# Tuning a minibinder against a hydrogenase maturation protease

The target, a hydrogenase maturation protease from the Bacteroidota/Chlorobiota group: MTPTTLIIGIGNELRGDDGAGPATARCLRELYPQADVMVVQQLTPDLVESVGSHDTVIFVDAAAGADHALIRQVIASRDRTAHGSHLMTPGQLLSLVDALDGRAPRNAFETAIPAQTFEHGAVLSSHAQKGIVEGVEAVCRLINEQQTPV

The starting binder, 63 residues long: MNLTKEEIVEEFNKIKDEYKDDPEELYEKLTEFYDYVMDNSDDPEKKRVATKVYVKLYKIIYN

The site is a hydrophobic patch, formed by target Pro45, Val48, Leu96, Ala99 and Leu100, with charged residues around it. The binder covers it with Tyr27 and Tyr34 from helix 2 and Thr51, Tyr54, Val55 and Tyr58 from helix 3. Binder Asp35 forms salt bridges with target Arg78 and Arg80.

All structures and outcomes here are model predictions, untested by experiment. Each variant mutates the parent, meaning the best binder so far, and is discarded unless it improves on it.

## 1. p.Tyr34Ile/p.Asp35Thr/p.Tyr54Gln

This variant is predicted to perform far worse than the parent. It cannot be placed reliably on the target. Both tyrosines touched target Leu96 and Asp35 paired with the target arginines, so lost packing and lost charge pairing may both contribute.

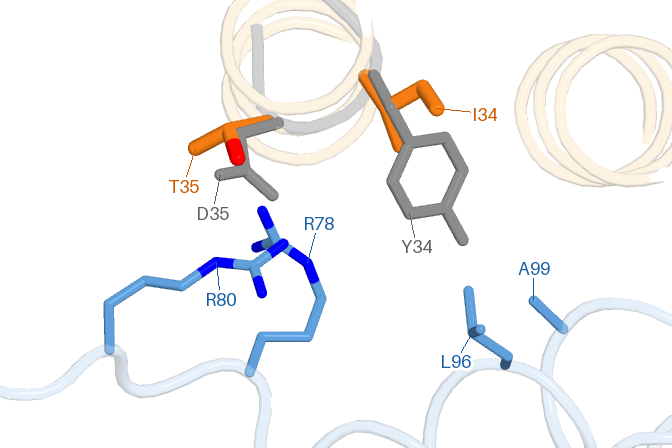
Mutations p.Asp35Thr/p.Tyr34Ile overlaid on the parent's pose, with old side chains gray, new ones orange, and target Arg78, Arg80 and Leu96 blue. Dashes in these pictures mark polar contacts in a single prediction; the text counts only contacts that most of the models share.

## 2. p.Met38Phe/p.Asp39Leu/p.Glu45Lys

In the model, this variant binds more tightly and becomes the parent. Binder Phe38 lies against target Arg78 as methionine did, and an aromatic ring may better suit arginine's flat, charged end. Binder Leu39 gives up a salt bridge to that arginine, and position 45 makes no lasting contact before or after. All three mutations carry forward, their separate effects unknown.

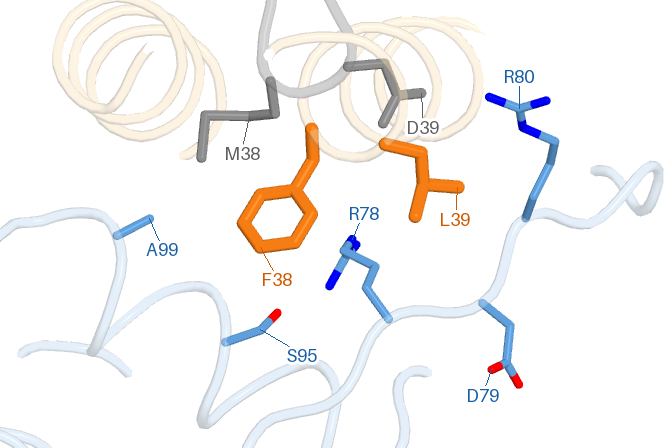
Mutations p.Met38Phe/p.Asp39Leu with target Arg78, Arg80 and Ala99.

## 3. p.Lys5Glu/p.Arg48Lys/p.Val53Tyr

Computed binding strength seems level with the parent's. Binder Lys48 keeps contact with target Leu100, hydrogen-bonds to its backbone and adds a salt bridge to target Asp101. Losing the parent's hydrogen bond from binder Asn63 to target Asp46 may offset this. Binder positions 5 and 53 stay outside the interface.

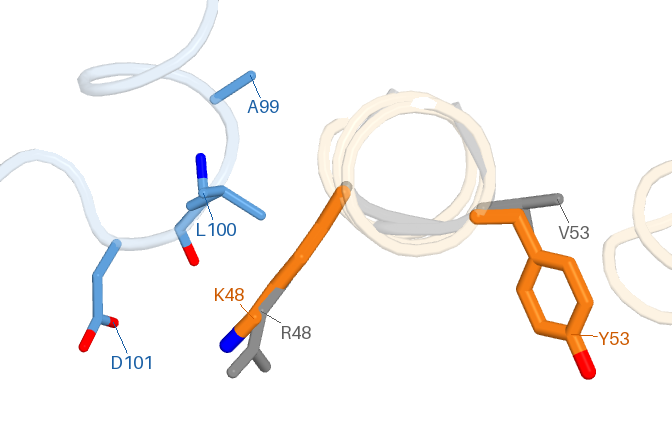
Mutations p.Arg48Lys/p.Val53Tyr with target Ala99, Leu100 and Asp101.

## 4. p.Glu24Arg/p.Glu28Ile/p.Asn40Met

This variant is expected to lose affinity. None of these helix 2 positions engages the target consistently in the parent, and Ile28 now rests on target His86. The contacts do not explain the decline.

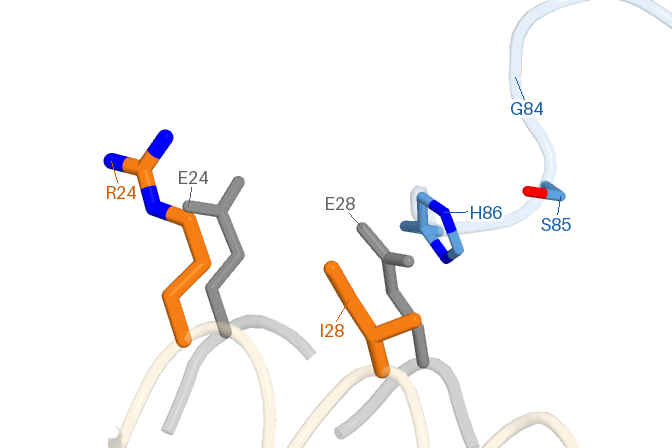
Mutations p.Glu28Ile/p.Glu24Arg with target Gly84, Ser85 and His86.

## 5. p.Glu32Asp/p.Tyr34Met/p.Lys47Tyr

Against the target, this variant is predicted to fare worse. Binder Asp32 gains contacts with target Arg80 and His86, and binder Tyr47 with target Ser95 and Ala99. However, Met34 only grazes target Leu96, whereas tyrosine leaned on both it and target Arg78. That loss may outweigh the additions.

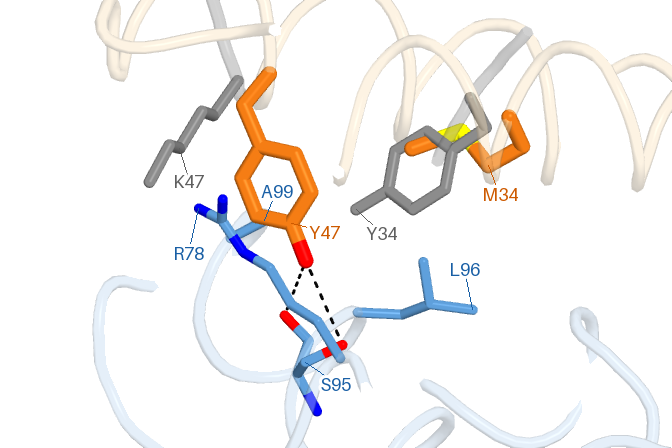
Mutations p.Tyr34Met/p.Lys47Tyr with target Arg78, Ser95, Leu96 and Ala99.

## 6. p.Glu24Leu/p.Glu28Asn/p.Leu39Glu

As modelled, this variant binds far less tightly. Binder Asn28 and Glu39 merely brush target His86 and Arg78, respectively, so restoring an acid at 39 does not restore the salt bridge. Binder Tyr34 also loses target Arg78, and Asn63 its hydrogen bond, though these changes hardly explain so large a drop.

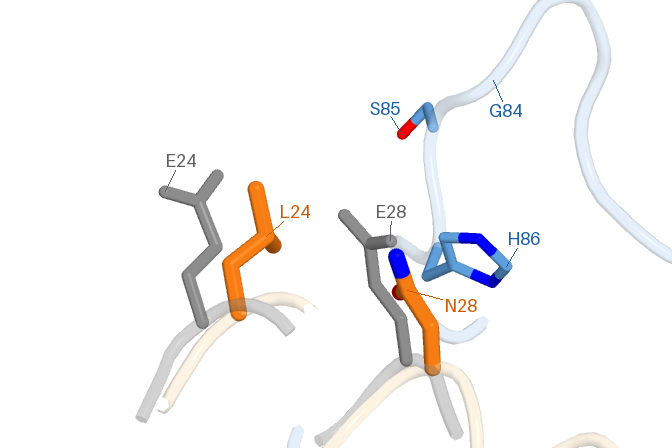
Mutations p.Glu28Asn/p.Glu24Leu with target Gly84, Ser85 and His86.

## 7. p.Tyr27Arg/p.Leu39Arg/p.Tyr58Arg

Predicted binding strength is far lower than the parent's. No dependable pose emerges. Both tyrosines covered target Pro45, and aromatic faces pack well against proline rings, so charged, flexible arginines are probably poor substitutes.

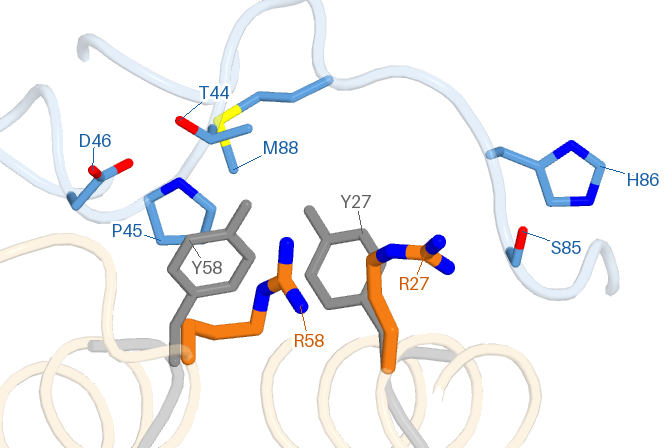
Mutations p.Tyr58Arg/p.Tyr27Arg overlaid on the parent's pose, with target Thr44, Pro45, Asp46 and His86.

## 8. p.Glu24Tyr/p.Tyr27Arg/p.Asn40Asp

This variant is expected to lose much of its affinity. Binder residue 27 leaves target Pro45 and only skims target Gln42 and Leu87, while binder Tyr58 loses target Asp46. The other mutated positions remain out of contact, making Arg27 the likeliest cause.

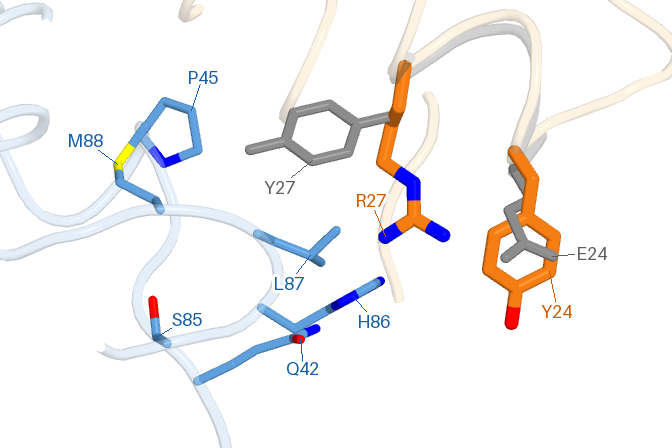
Mutations p.Tyr27Arg/p.Glu24Tyr with target Gln42, Pro45 and Leu87.

## 9. p.Arg48Val/p.Tyr54Met/p.Tyr58Leu

This variant performs worse than the parent in the model. All three helix 3 side chains shrink: Val48 scarcely reaches target Leu100, Met54 lets go of target Pro45 and Leu96, and Leu58 retains only target Pro45. The binder shifts, moving its Tyr27 from target Pro45 to Arg80, which suggests that the larger residues help hold it in place.

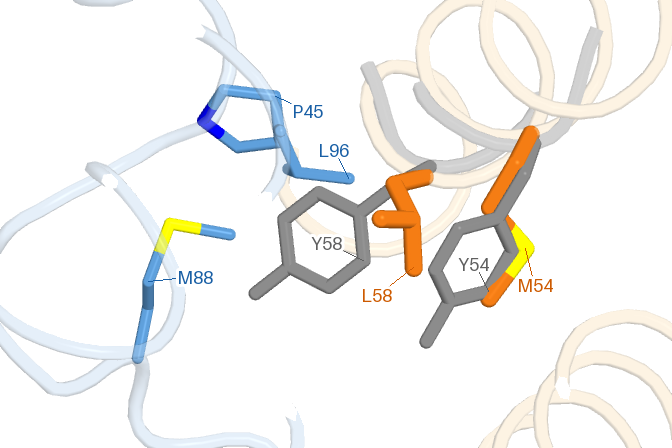
Mutations p.Tyr58Leu/p.Tyr54Met, with the parent overlaid on the new pose beside target Pro45, Met88 and Leu96.

## 10. p.Tyr27Arg/p.Glu32Leu/p.Phe38Tyr

This variant is predicted to bind far less tightly. Binder Tyr38 keeps target Arg78 and adds target Ser95, but Arg27 trades target Pro45 for His86. As in variant 8, binder Tyr58 loses target Asp46, strengthening the case against their shared mutation.

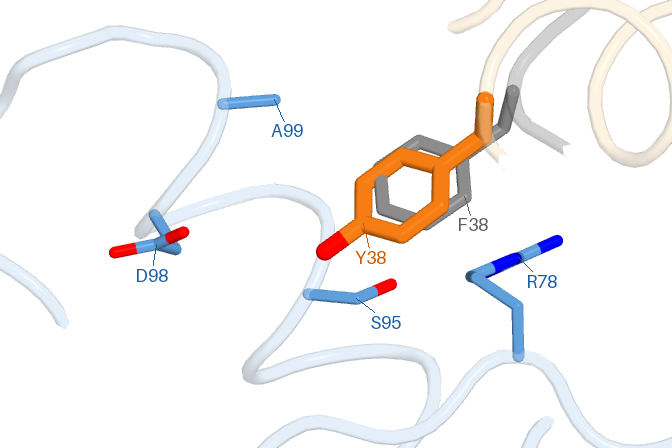
Mutation p.Phe38Tyr with target Arg78, Ser95 and Ala99.

## 11. p.Tyr27Trp/p.Tyr34Arg/p.Tyr54Trp

Computed binding strength seems far lower than the parent's. The pose is uncertain, leaving only the old contacts to reason from. Tryptophans may be too bulky around target Pro45, and binder Arg34 would bring positive charge beside target Arg78.

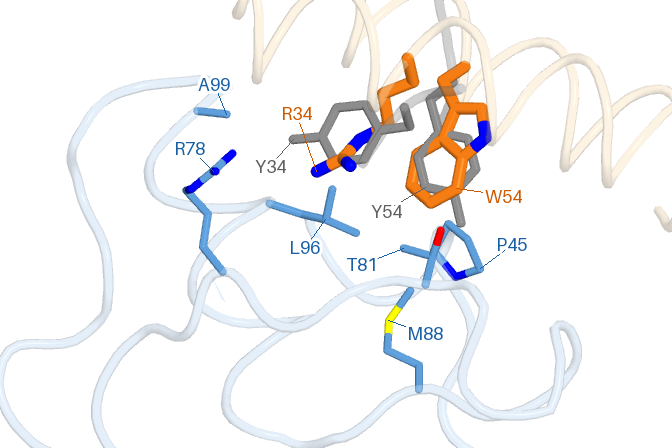
Mutations p.Tyr54Trp/p.Tyr34Arg with target Pro45, Arg78 and Leu96.

## 12. p.Tyr34Phe/p.Asn40Tyr/p.Asn63Ser

A loss of affinity is expected. Binder Phe34 keeps target Leu96 but not Arg78, and the terminal Ser63 lacks asparagine's hydrogen bond to target Asp46. Target Arg78 also loses its salt bridge with binder Asp35 and sits near binder Lys47, so poorer electrostatics may contribute.

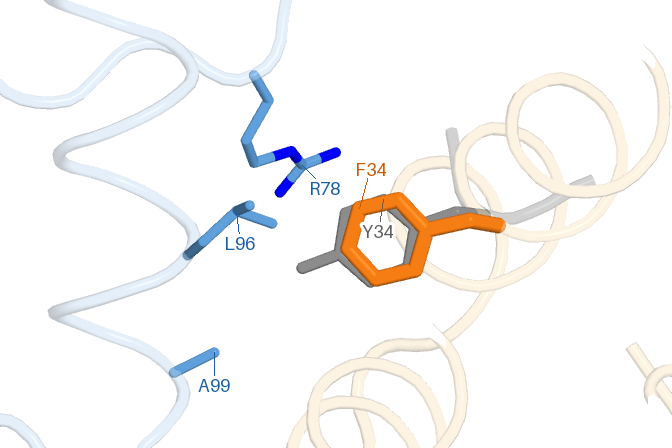
Mutation p.Tyr34Phe with target Arg78, Leu96 and Ala99.

## 13. p.Glu32Leu/p.Tyr34Trp/p.Leu39Trp

This variant is predicted to perform far worse, and no trustworthy placement is found. Of the replaced residues, only Tyr34 consistently touched the target. Tryptophan may not fit its space beside target Arg78 and Leu96.

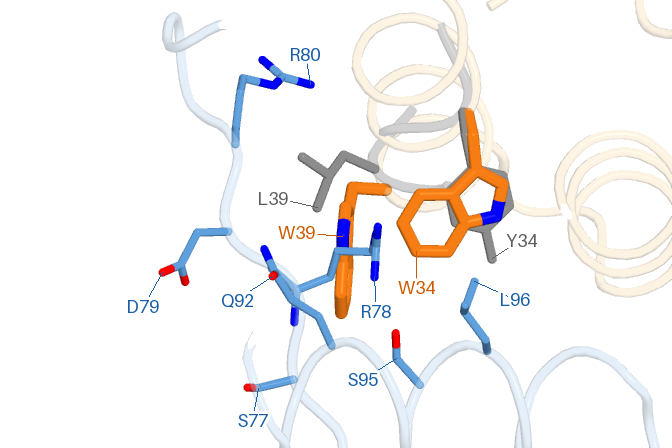
Mutations p.Tyr34Trp/p.Leu39Trp overlaid on the parent's pose, with target Arg78, Arg80 and Leu96.

## 14. p.Tyr34Trp/p.Asn40Tyr/p.Tyr54Val

In the model, this variant binds far less tightly. Trp34 again accompanies an unresolved pose. Binder Val54 is also probably too short to span target Pro45 and Leu96 as tyrosine did.

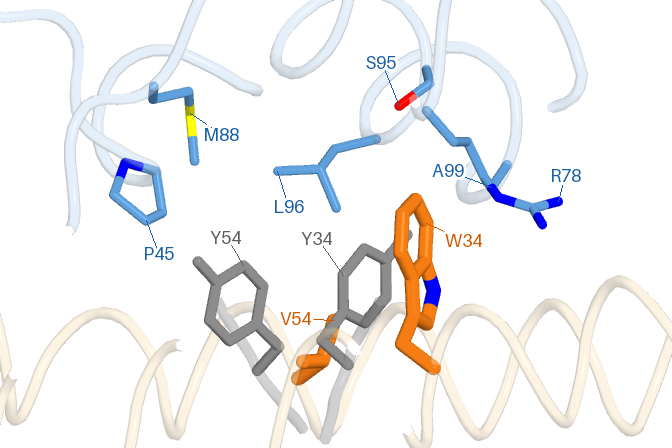
Mutations p.Tyr34Trp/p.Tyr54Val with target Pro45, Arg78 and Leu96.

## 15. p.Glu28Met/p.Arg48Val/p.Lys59Glu

Predicted binding strength is lower than the parent's. Binder Met28 gains target His86, but Val48 again makes only glancing contact with target Ala99 and Leu100. Binder Glu59 lies against target Asp46 as lysine did, now pairing like charges, which is probably unfavorable.

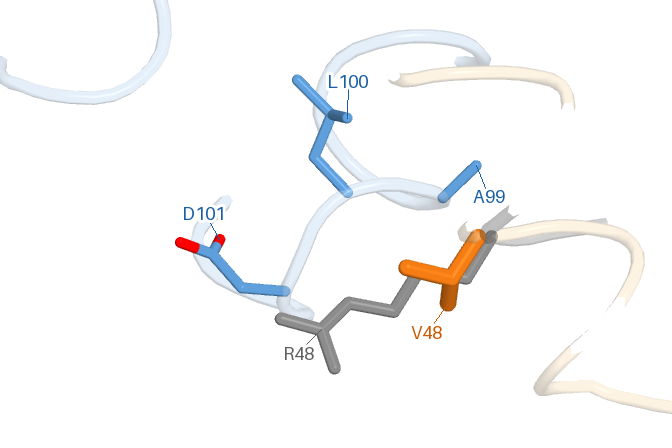
Mutation p.Arg48Val with target Ala99, Leu100 and Asp101.

## 16. p.Tyr27Asp/p.Glu28Gln/p.Tyr54Arg

This variant is expected to lose affinity sharply, and it has no reliable binding pose. Charged residues replace the tyrosines that covered target Pro45 and Leu96. Burying charge against such nonpolar side chains is costly, a plausible reason for the drop.

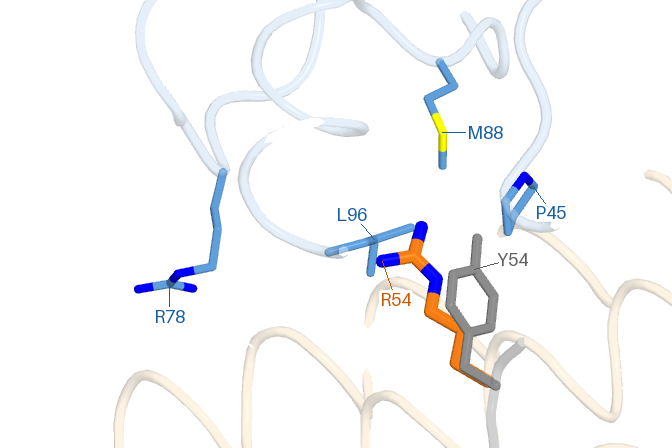
Mutation p.Tyr54Arg with target Pro45, Met88 and Leu96.

## 17. p.Tyr34Asn/p.Arg48Lys/p.Tyr58Phe

This variant is predicted to perform far better than the parent, and its mutations are kept. Binder Phe58 preserves the packing against target Thr44, Pro45 and Asp46 without a hydroxyl, while Lys48 exchanges contact with target Leu100 for a salt bridge to target Asp101. Binder Asn34 only grazes target Arg78 and Leu96, but binder Phe38 now reaches that leucine, perhaps because its smaller neighbor leaves room.

No single mutation can take the credit. Lys48 forms the same bridge in variant 3 with no net gain.

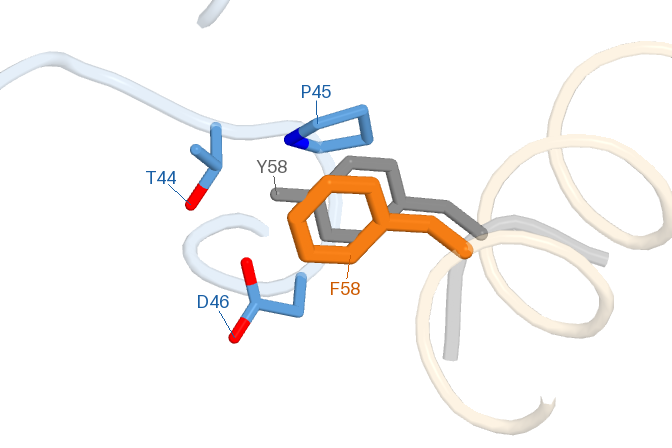
Mutation p.Tyr58Phe with target Thr44, Pro45 and Asp46.

## What this target wants from a binder

The best design is variant 17, predicted to bind far better than the start. It combines p.Met38Phe/p.Asp39Leu/p.Glu45Lys with p.Tyr34Asn/p.Arg48Lys/p.Tyr58Phe.

Its sequence: MNLTKEEIVEEFNKIKDEYKDDPEELYEKLTEFNDYVFLNSDDPKKKKVATKVYVKLFKIIYN

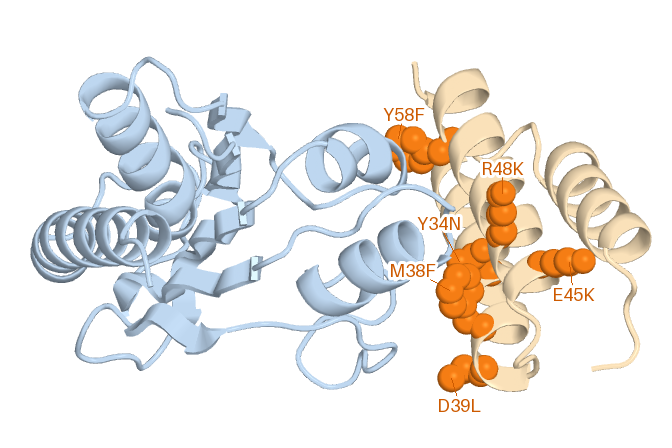
The final complex, with the target pale blue, the binder pale orange and side chains that differ from the start as orange spheres.

The predictions favor aromatic rings around target Pro45, supplied by binder Tyr27, Tyr54 and Phe58. Binder Val55 and Thr51 extend the packing over target Val48, Leu96 and Leu100, while binder Phe38 spans target Arg78, Leu96 and Ala99. Around this core they favor complementary charges: binder Asp35 with target Arg78 and Arg80, binder Lys48 with target Asp101, and binder Lys59 with target Glu49.

They argue against replacing binder Tyr27 or Tyr54, since every variant that does so fares worse, even with tryptophan. Valine at binder position 48, nonaromatic residues at 58 and an acid at 59 also look unfavorable. Position 34 needs no ring, yet asparagine is the only replacement there found in an improved design, and tryptophan twice accompanies a large loss. Because the mutations come in groups, each of these preferences remains an inference.